# Redesigning a minibinder against a CopG family transcriptional regulator

The target, a bacterial CopG family transcriptional regulator: MSKHILAILVGKRKETAVNVQKILTGWGCMIKSRLGLHDGTLDKCSESGLIILELVGELEKMEELHRKLELLEDVHAKLVSLTLDK

The starting minibinder, 67 residues long: GVSRKSFAEIAIEAYEEFLEKYKGEKVEKERMFIKRNKNGKIEEITAFFESKDHMERFVEIFLKRLQ

A model of the two together, with the target as the first chain:
């Protein structure tokens, strides 16, 4: 059984985060769960972060999402497939 | 055996390990927020770290536990 994870590194600018969210909103049916990590405390303005998505569905569609995110300035994404031993 | 930990459960465990491992450092403002859907299933986790270094340490623990 395989799990597909999309790791998304989002740059500091507010516009970058907005653009990432717009794309992810359009792909919501493929996102099983989302982990948002911020390199700053809640009481500070943190504009950079890491998003980790658990994806479901067809791999071809996951690759399309990956490509769309990679087109954004100051965004880096990596699609990772993991196999569970049990 | 048959049950497998969800992606979210693993993230919570990794966060607990992170806090224990680095309790001698400044982690007092580290926070994790958990959003659940109507069925009680964890839909989203948001975590805030004092530094990028702390965030990267958490990610390392998290990825190791996923394997």
């Amino acid at each position: 059984m395989s799990k597909h994870i999309l790791a998304i590194l989002v740059g500091k600018r507010k516009e970058t985060a907005v653009n990432v969210q717009k794309i992810l909103t359009g792909w919501g049916c493929m996102i099983k769960s989302r982990l948002g990590l911020h390199d700053g405390t809640l009481d500070k303005c943190s504009e950079s972060g890491l998003i980790i998505l658990e994806l479901v569905g067809e791999l071809e569609k996951m690759e399309e999402l990956h490509r769309k995110l990679e087109l954004l300035e100051d965004v880096h994404a990596k699609l990772v497939s993991l196999t569970l031993d049990k | 055996g048959v049950s497998r930990k969800s992606f979210a459960e693993i993230a919570i465990e990794a966060y607990e390990e992170f806090l224990e491992k680095y309790k001698g450092e400044k982690v007092e403002k580290e926070r994790m927020f958990i959003k659940r859907n109507k069925n009680g299933k964890i839909e989203e986790i948001t975590a805030f770290f004092e530094s990028k270094d702390h965030m990267e340490r958490f990610v390392e623990i998290f990825l190791k536990r996923l394997q």

The site is the edge and one face of the target's β-sheet. The binder's second strand pairs with the target's backbone at Arg34, Gly36, His38 and Gly40, while its two helices cover a hydrophobic patch formed by the target's Ile5, Leu35, Leu37, Leu50 and Ile52.

All structures and effects on binding here are a prediction model's informed guesses, not measurements. Each round mutates the best design so far, the template, and is compared with it.

## Round 1: Phe7Tyr + Phe58Asn

This pair is predicted to bind far worse. In the template, Phe7 of the first helix rests against the target's Ile5, Ile52 and Glu54, and Phe58 of the second covers its Leu35 and Leu37. The mutant cannot be placed reliably. Both mutations bring polar groups to a greasy surface, so either could be responsible.

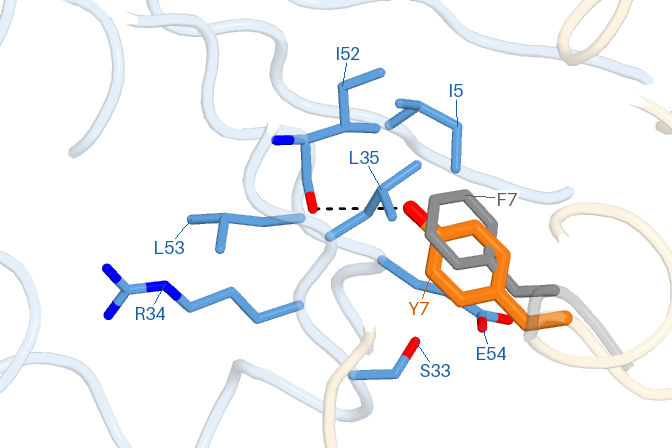
Phe7Tyr near the target's Ile5, Ile52 and Glu54, with the old side chain gray, the new one orange and target residues blue. Only one of the repeated predictions is pictured each time, with dashes for its possible hydrogen bonds; the text follows the consensus of the predictions, so the two can differ.

## Round 2: Phe7Met

Methionine is predicted to boost binding, and this design becomes the template. Met7 keeps the ring's contacts, adds the target's Ser33, Arg34 and Leu53, and makes a backbone hydrogen bond to its Glu54. A flexible, unbranched chain probably settles between these strands more easily than a rigid ring.

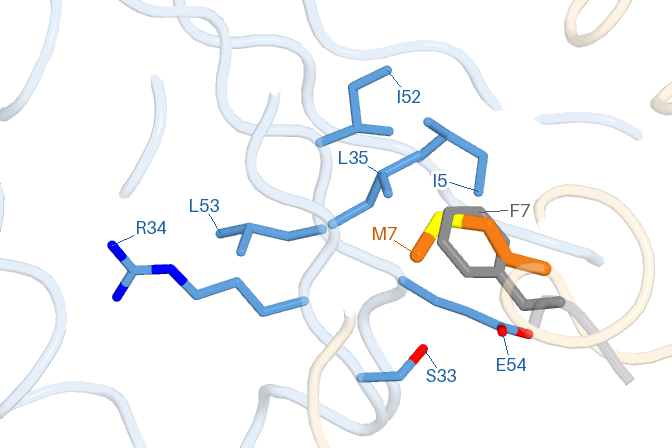
Phe7Met among the target's Ile5, Ser33, Arg34, Ile52, Leu53 and Glu54.

## Round 3: Ala47Val + Glu50Ala + Met55Phe

The result is a large predicted loss. Val47, on the pairing strand, keeps its backbone bonds and gains the target's Leu37. However, the binder's loop positions 50 and 29 both lose the target's Thr41, and Phe55, on the second helix, trades the target's His38 and Asp39 for Leu50 while keeping Leu37. The ring may be too bulky there, though its effect is not separable.

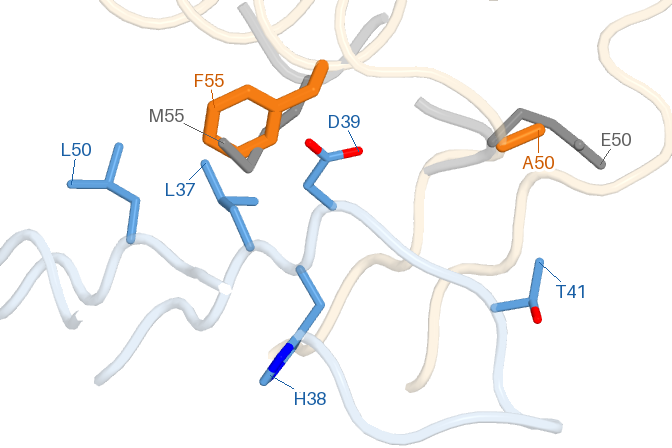
Met55Phe and Glu50Ala beside the target's Leu37, His38, Asp39, Thr41 and Leu50.

## Round 4: Met7Val + Ala47Ser

By the model, this variant is less likely to bind. Val7 retains the target's Ile5 and Glu54 but falls short of Ser33, Arg34, Ile52 and Leu53, and the binder's Ala11 leaves the target's Leu35. Ser47 preserves the strand pairing. The shorter side chain at 7 is the likelier cause, although a hydroxyl at 47 may also cost something.

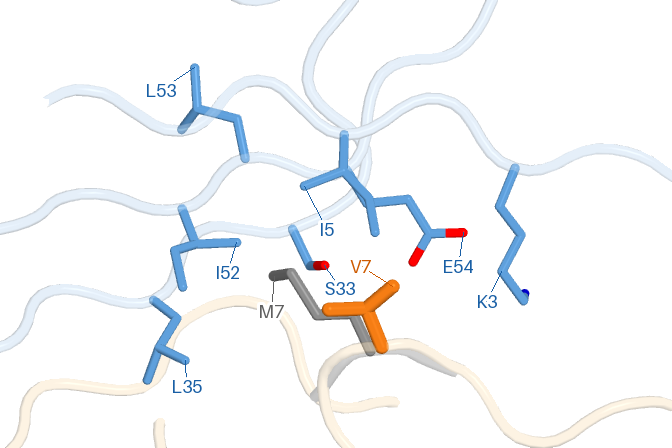
Met7Val near the target's Ile5, Ser33, Ile52 and Glu54.

## Round 5: Ser6Thr + Glu43Met + Phe62Ile

These mutations are predicted to be very harmful. In the template, loop residue Ser6 grazes the target's Lys3 and Glu54, Glu43 pairs by its backbone with the target's Arg34, and Phe62 of the second helix covers the target's Leu35 and Ile52. No dependable complex emerges. Losing that ring could leave the patch underfilled, but the three changes cannot be told apart.

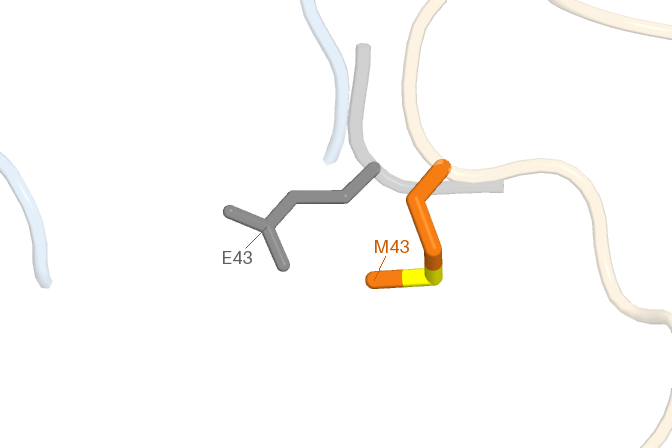
Glu43Met, with no target residue near enough to be drawn.

## Round 6: Ile42Val + Glu44Ile + Leu66Arg

Predicted binding drops sharply, and the binder's position becomes uncertain. Ile42, in a loop, only brushes the target's Lys32 and Ser33. The other mutations look more disruptive: one removes the strand's salt bridge from Glu44 to the target's Arg34, and the other puts a charge where the second helix meets the target's Leu82.

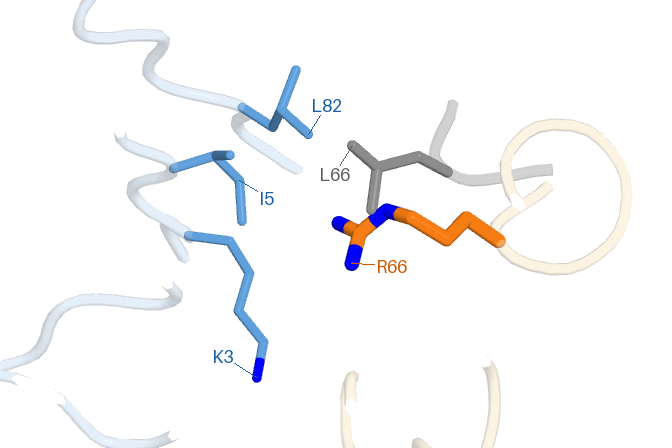
Leu66Arg near the target's Lys3, Ile5 and Leu82.

## Round 7: Val2Trp + Met7Leu

The pair is predicted to diminish binding. Trp2, in the N-terminal loop, keeps the target's Lys3 and Leu82 but loses Thr83 and Leu84. Leu7 falls back to the contacts phenylalanine made, without the hydrogen bond, and the binder's Glu44 loses its salt bridge. Shape, as well as hydrophobicity, seems to matter at 7, though tryptophan may share the blame.

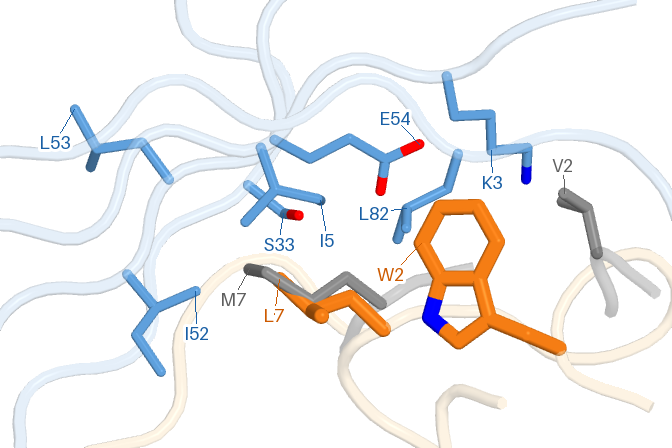
Met7Leu and Val2Trp beside the target's Lys3, Ile5, Ile52, Glu54 and Leu82.

## Round 8: Met7Asn + Ile45Val + Glu50Leu

The model finds this design far less likely to bind and gives it no trustworthy placement. Asparagine is short and polar for the pocket Met7 fills, valine trims the strand side chain lying against the target's Leu35, and leucine replaces the glutamate beside its Thr41. Any of these could contribute.

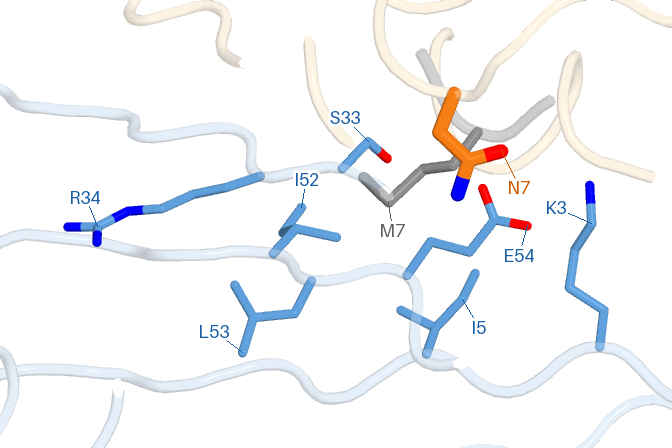
Met7Asn among the target's Ile5, Ser33, Ile52 and Glu54.

## Round 9: Lys29Tyr + Phe33Tyr + Ile45Leu

This combination is predicted to bind worse. Leu45 keeps isoleucine's backbone bonds and its contact with the target's Leu35. But loop position 29 loses the target's Thr41, first-strand position 33 loses its Leu42, and the binder's Phe48 parts from its Gly40, Thr41 and Leu42. Loosening along this flank may explain the result.

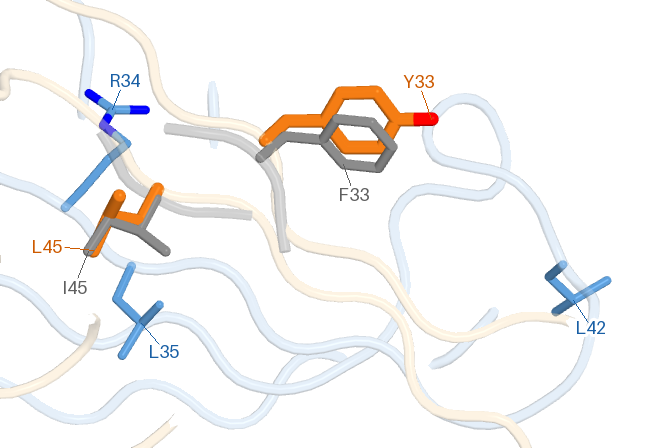
Ile45Leu and Phe33Tyr near the target's Arg34, Leu35 and Leu42.

## Round 10: Met55Tyr

On its own, this mutation brings a large predicted loss. Met55 lies against the target's Leu37, His38 and Asp39, and with tyrosine the model cannot settle on a complex. Together with round 3, this suggests the space suits a pliable chain better than an aromatic ring.

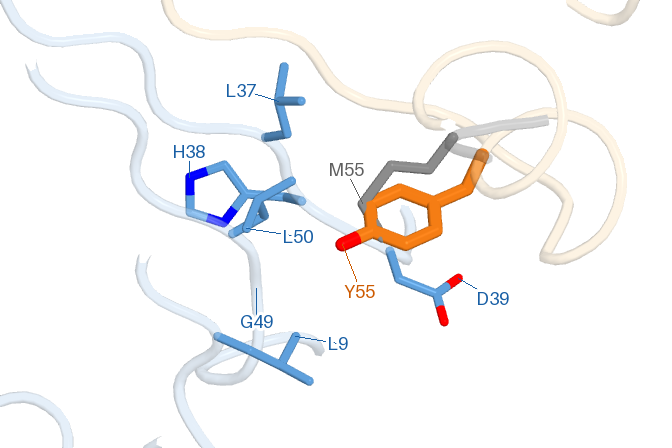
Met55Tyr beside the target's Leu37, His38, Asp39 and Leu50.

## Round 11: Phe48Leu + Leu66Phe

Binding is predicted to be much worse. Leu48, on the pairing strand, still reaches the target's His38 and Leu42 but no longer Gly40 or Thr41. Phe66 keeps the target's Leu82 and adds Ile5, yet the binder's Lys29 and Phe33 lose their contacts and Glu44 its salt bridge. The pair may unsettle how the whole binder sits.

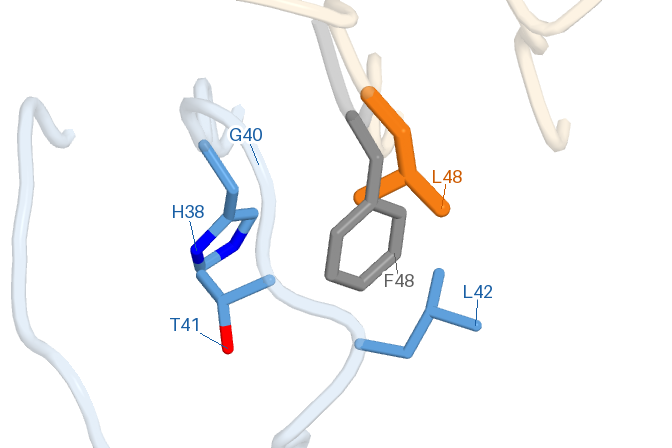
Phe48Leu against the target's His38, Gly40, Thr41 and Leu42.

## Round 12: Val2Asp

Aspartate is predicted to be harmless, though no improvement, so valine stays. Position 2 gives up the target's Lys3, Leu82, Thr83 and Leu84, while the binder's Phe48 loses Gly40 and its Glu50 loses Thr41. These peripheral contacts apparently count for little.

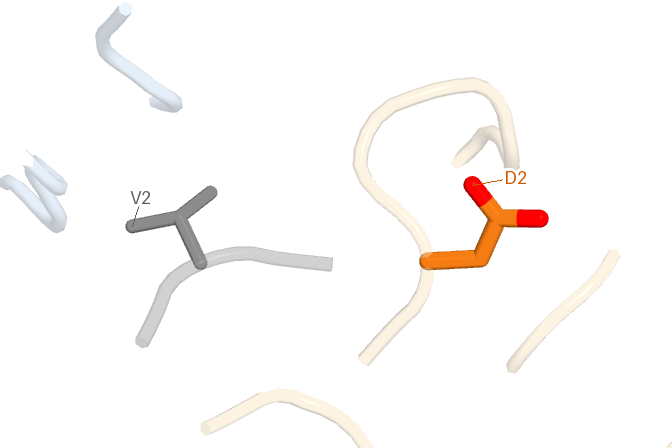
Val2Asp, with the old binder laid onto the new pose and no target residue close enough to draw.

## Round 13: Glu43Ile + Glu44Asp + Ala47Ile

These strand mutations give a predicted gain, and all three enter the template. Ile43 keeps the backbone bond to the target's Arg34, and Asp44 keeps the salt bridge. Ile47 maintains its pairing and now reaches the target's Leu35 and Leu37, although the binder's Lys29 and Glu50 lose Thr41. Added hydrophobic burial and isoleucine's preference for strands could both help, but no mutation is isolated.

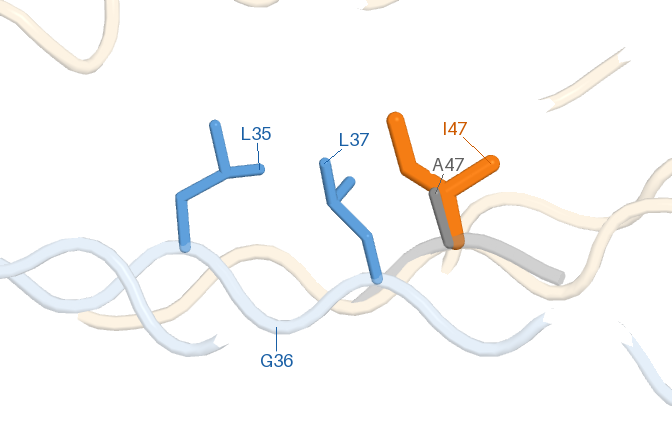
Ala47Ile beside the target's Leu35, Gly36 and Leu37.

## Round 14: Ser3Leu + Thr46Asn

Predicted binding is essentially unchanged, and the template stands. In the N-terminal loop, Leu3 lies against the target's Met1, Lys3 and Leu84, where serine made only glancing contact. On the pairing strand, Asn46 turns threonine's light touch on the target's His38 into a hydrogen bond. The contacts do not explain the lack of benefit.

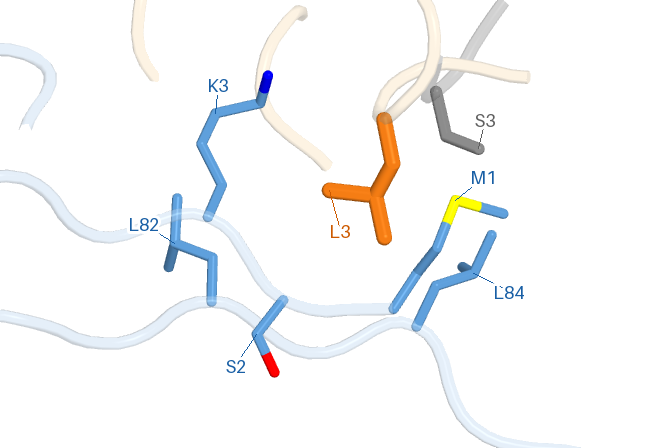
Ser3Leu near the target's Met1, Lys3 and Leu84, with the old binder laid onto the new pose.

## Round 15: Ser6Pro + Thr46Asn

This design is predicted to bind better and becomes the template. Asn46 again bonds to the target's His38, which the binder's Met55 stops touching. Pro6 skims the target's Lys3 and Glu54, as serine did, and also Lys32. Since Asn46 brought no net gain alongside Leu3, proline may matter here, perhaps by stiffening the entry to the first helix.

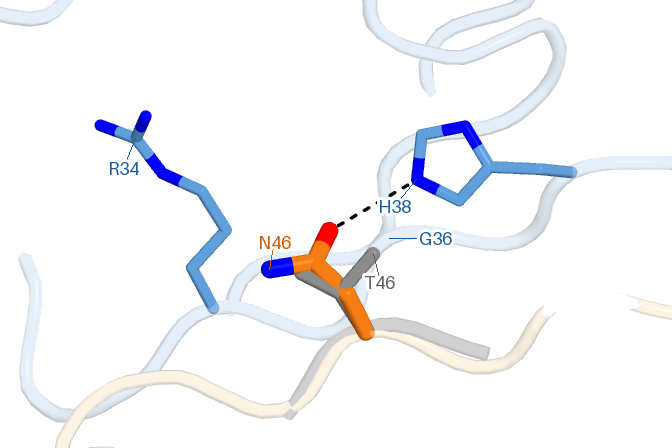
Thr46Asn beside the target's Arg34, Gly36 and His38.

## Round 16: Phe48Tyr

The model sees a neutral change, and phenylalanine is retained. Tyr48 keeps the target's His38 and adds Leu42, while the binder's Arg4 picks up the target's Leu84. The position seems to have room for a hydroxyl without profiting from it.

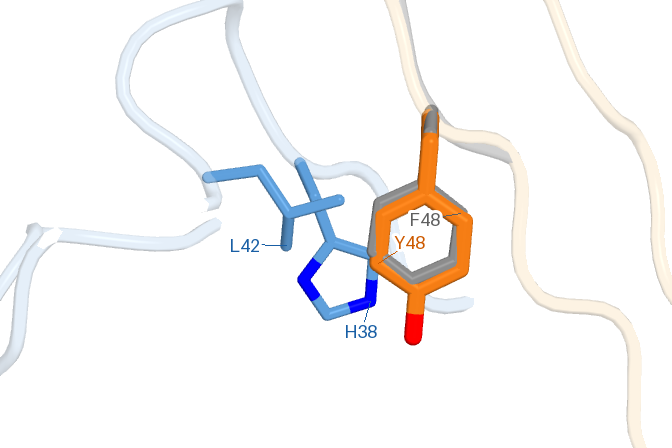
Phe48Tyr next to the target's His38 and Leu42.

## Round 17: Met7Glu + Phe49Trp + Ser51Thr

The trio is predicted to diminish binding greatly, leaving no credible docking. Glutamate would put a charge in Met7's largely hydrophobic pocket, near the target's own Glu54. Tryptophan enlarges Phe49, which covers the target's Leu37 and pairs with its His38 and Gly40. Either seems a likelier cause than changing loop residue Ser51, which just grazes the target's Asp39 and Gly40.

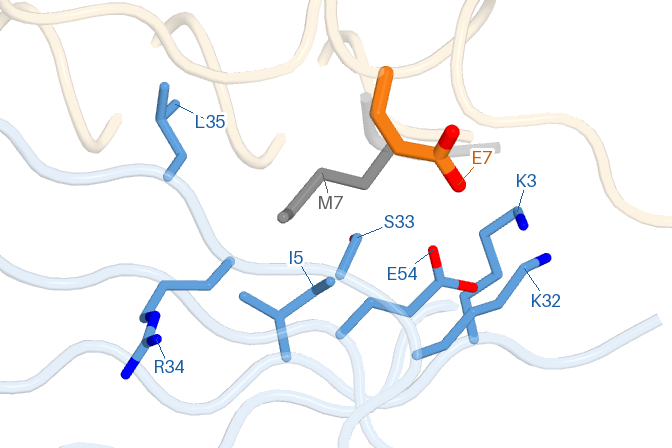
Met7Glu near the target's Lys3, Ile5, Ser33 and Glu54.

## Round 18: Pro6Ser + Asn46Thr + Ile47Ala

Restoring these starting residues causes a large predicted loss. Ser6 stays marginal, Thr46 lacks the hydrogen bond to the target's His38, and Ala47 keeps its pairing but loses the target's Leu35 and Leu37. The binder's Ser3 and Arg4 also release the target's N-terminus. Asp44 regains a salt bridge missing from the template, and Phe33 and Phe48 recover contacts, without compensating. This supports Pro6, Asn46 and Ile47 as a group.

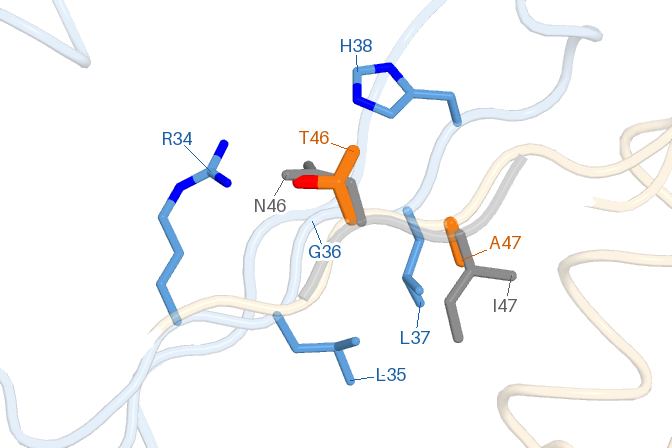
Ile47Ala and Asn46Thr along the target's Arg34, Leu35, Gly36, Leu37 and His38.

## The final design

The best design is that of round 15, carrying Ser6Pro + Phe7Met + Glu43Ile + Glu44Asp + Thr46Asn + Ala47Ile. It is predicted to bind far better than the start, with a confidently modelled interface.

Its sequence: GVSRKPMAEIAIEAYEEFLEKYKGEKVEKERMFIKRNKNGKIIDINIFFESKDHMERFVEIFLKRLQ

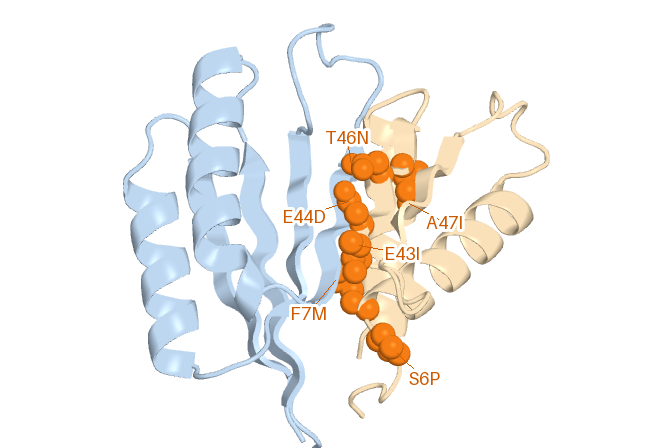
The final complex, with the target pale blue, the binder pale orange and side chains that differ from the start as orange spheres.

## What this target wants from a binder

The predictions favor a strand whose positions 43, 45, 47 and 49 pair with the target's edge from Arg34 to Gly40. Hydrophobic side chains should cover the target's Leu35, Leu37 and Ile52, as the binder's Ile45, Ile47, Phe49, Phe58 and Phe62 do. Flexible methionines suit positions 7 and 55, the best-isolated preferences here. Proline at 6 and a hydrogen-bonding asparagine at 46 are favored together, and position 48 accepts phenylalanine or tyrosine.

The predictions argue against aromatic rings at 55 and, less directly, against branched, polar or charged residues at 7 and smaller side chains over the hydrophobic patch. Contacts from position 2, and those with the target's Thr41, appear dispensable, and extra contacts at the rim do not by themselves improve predicted binding.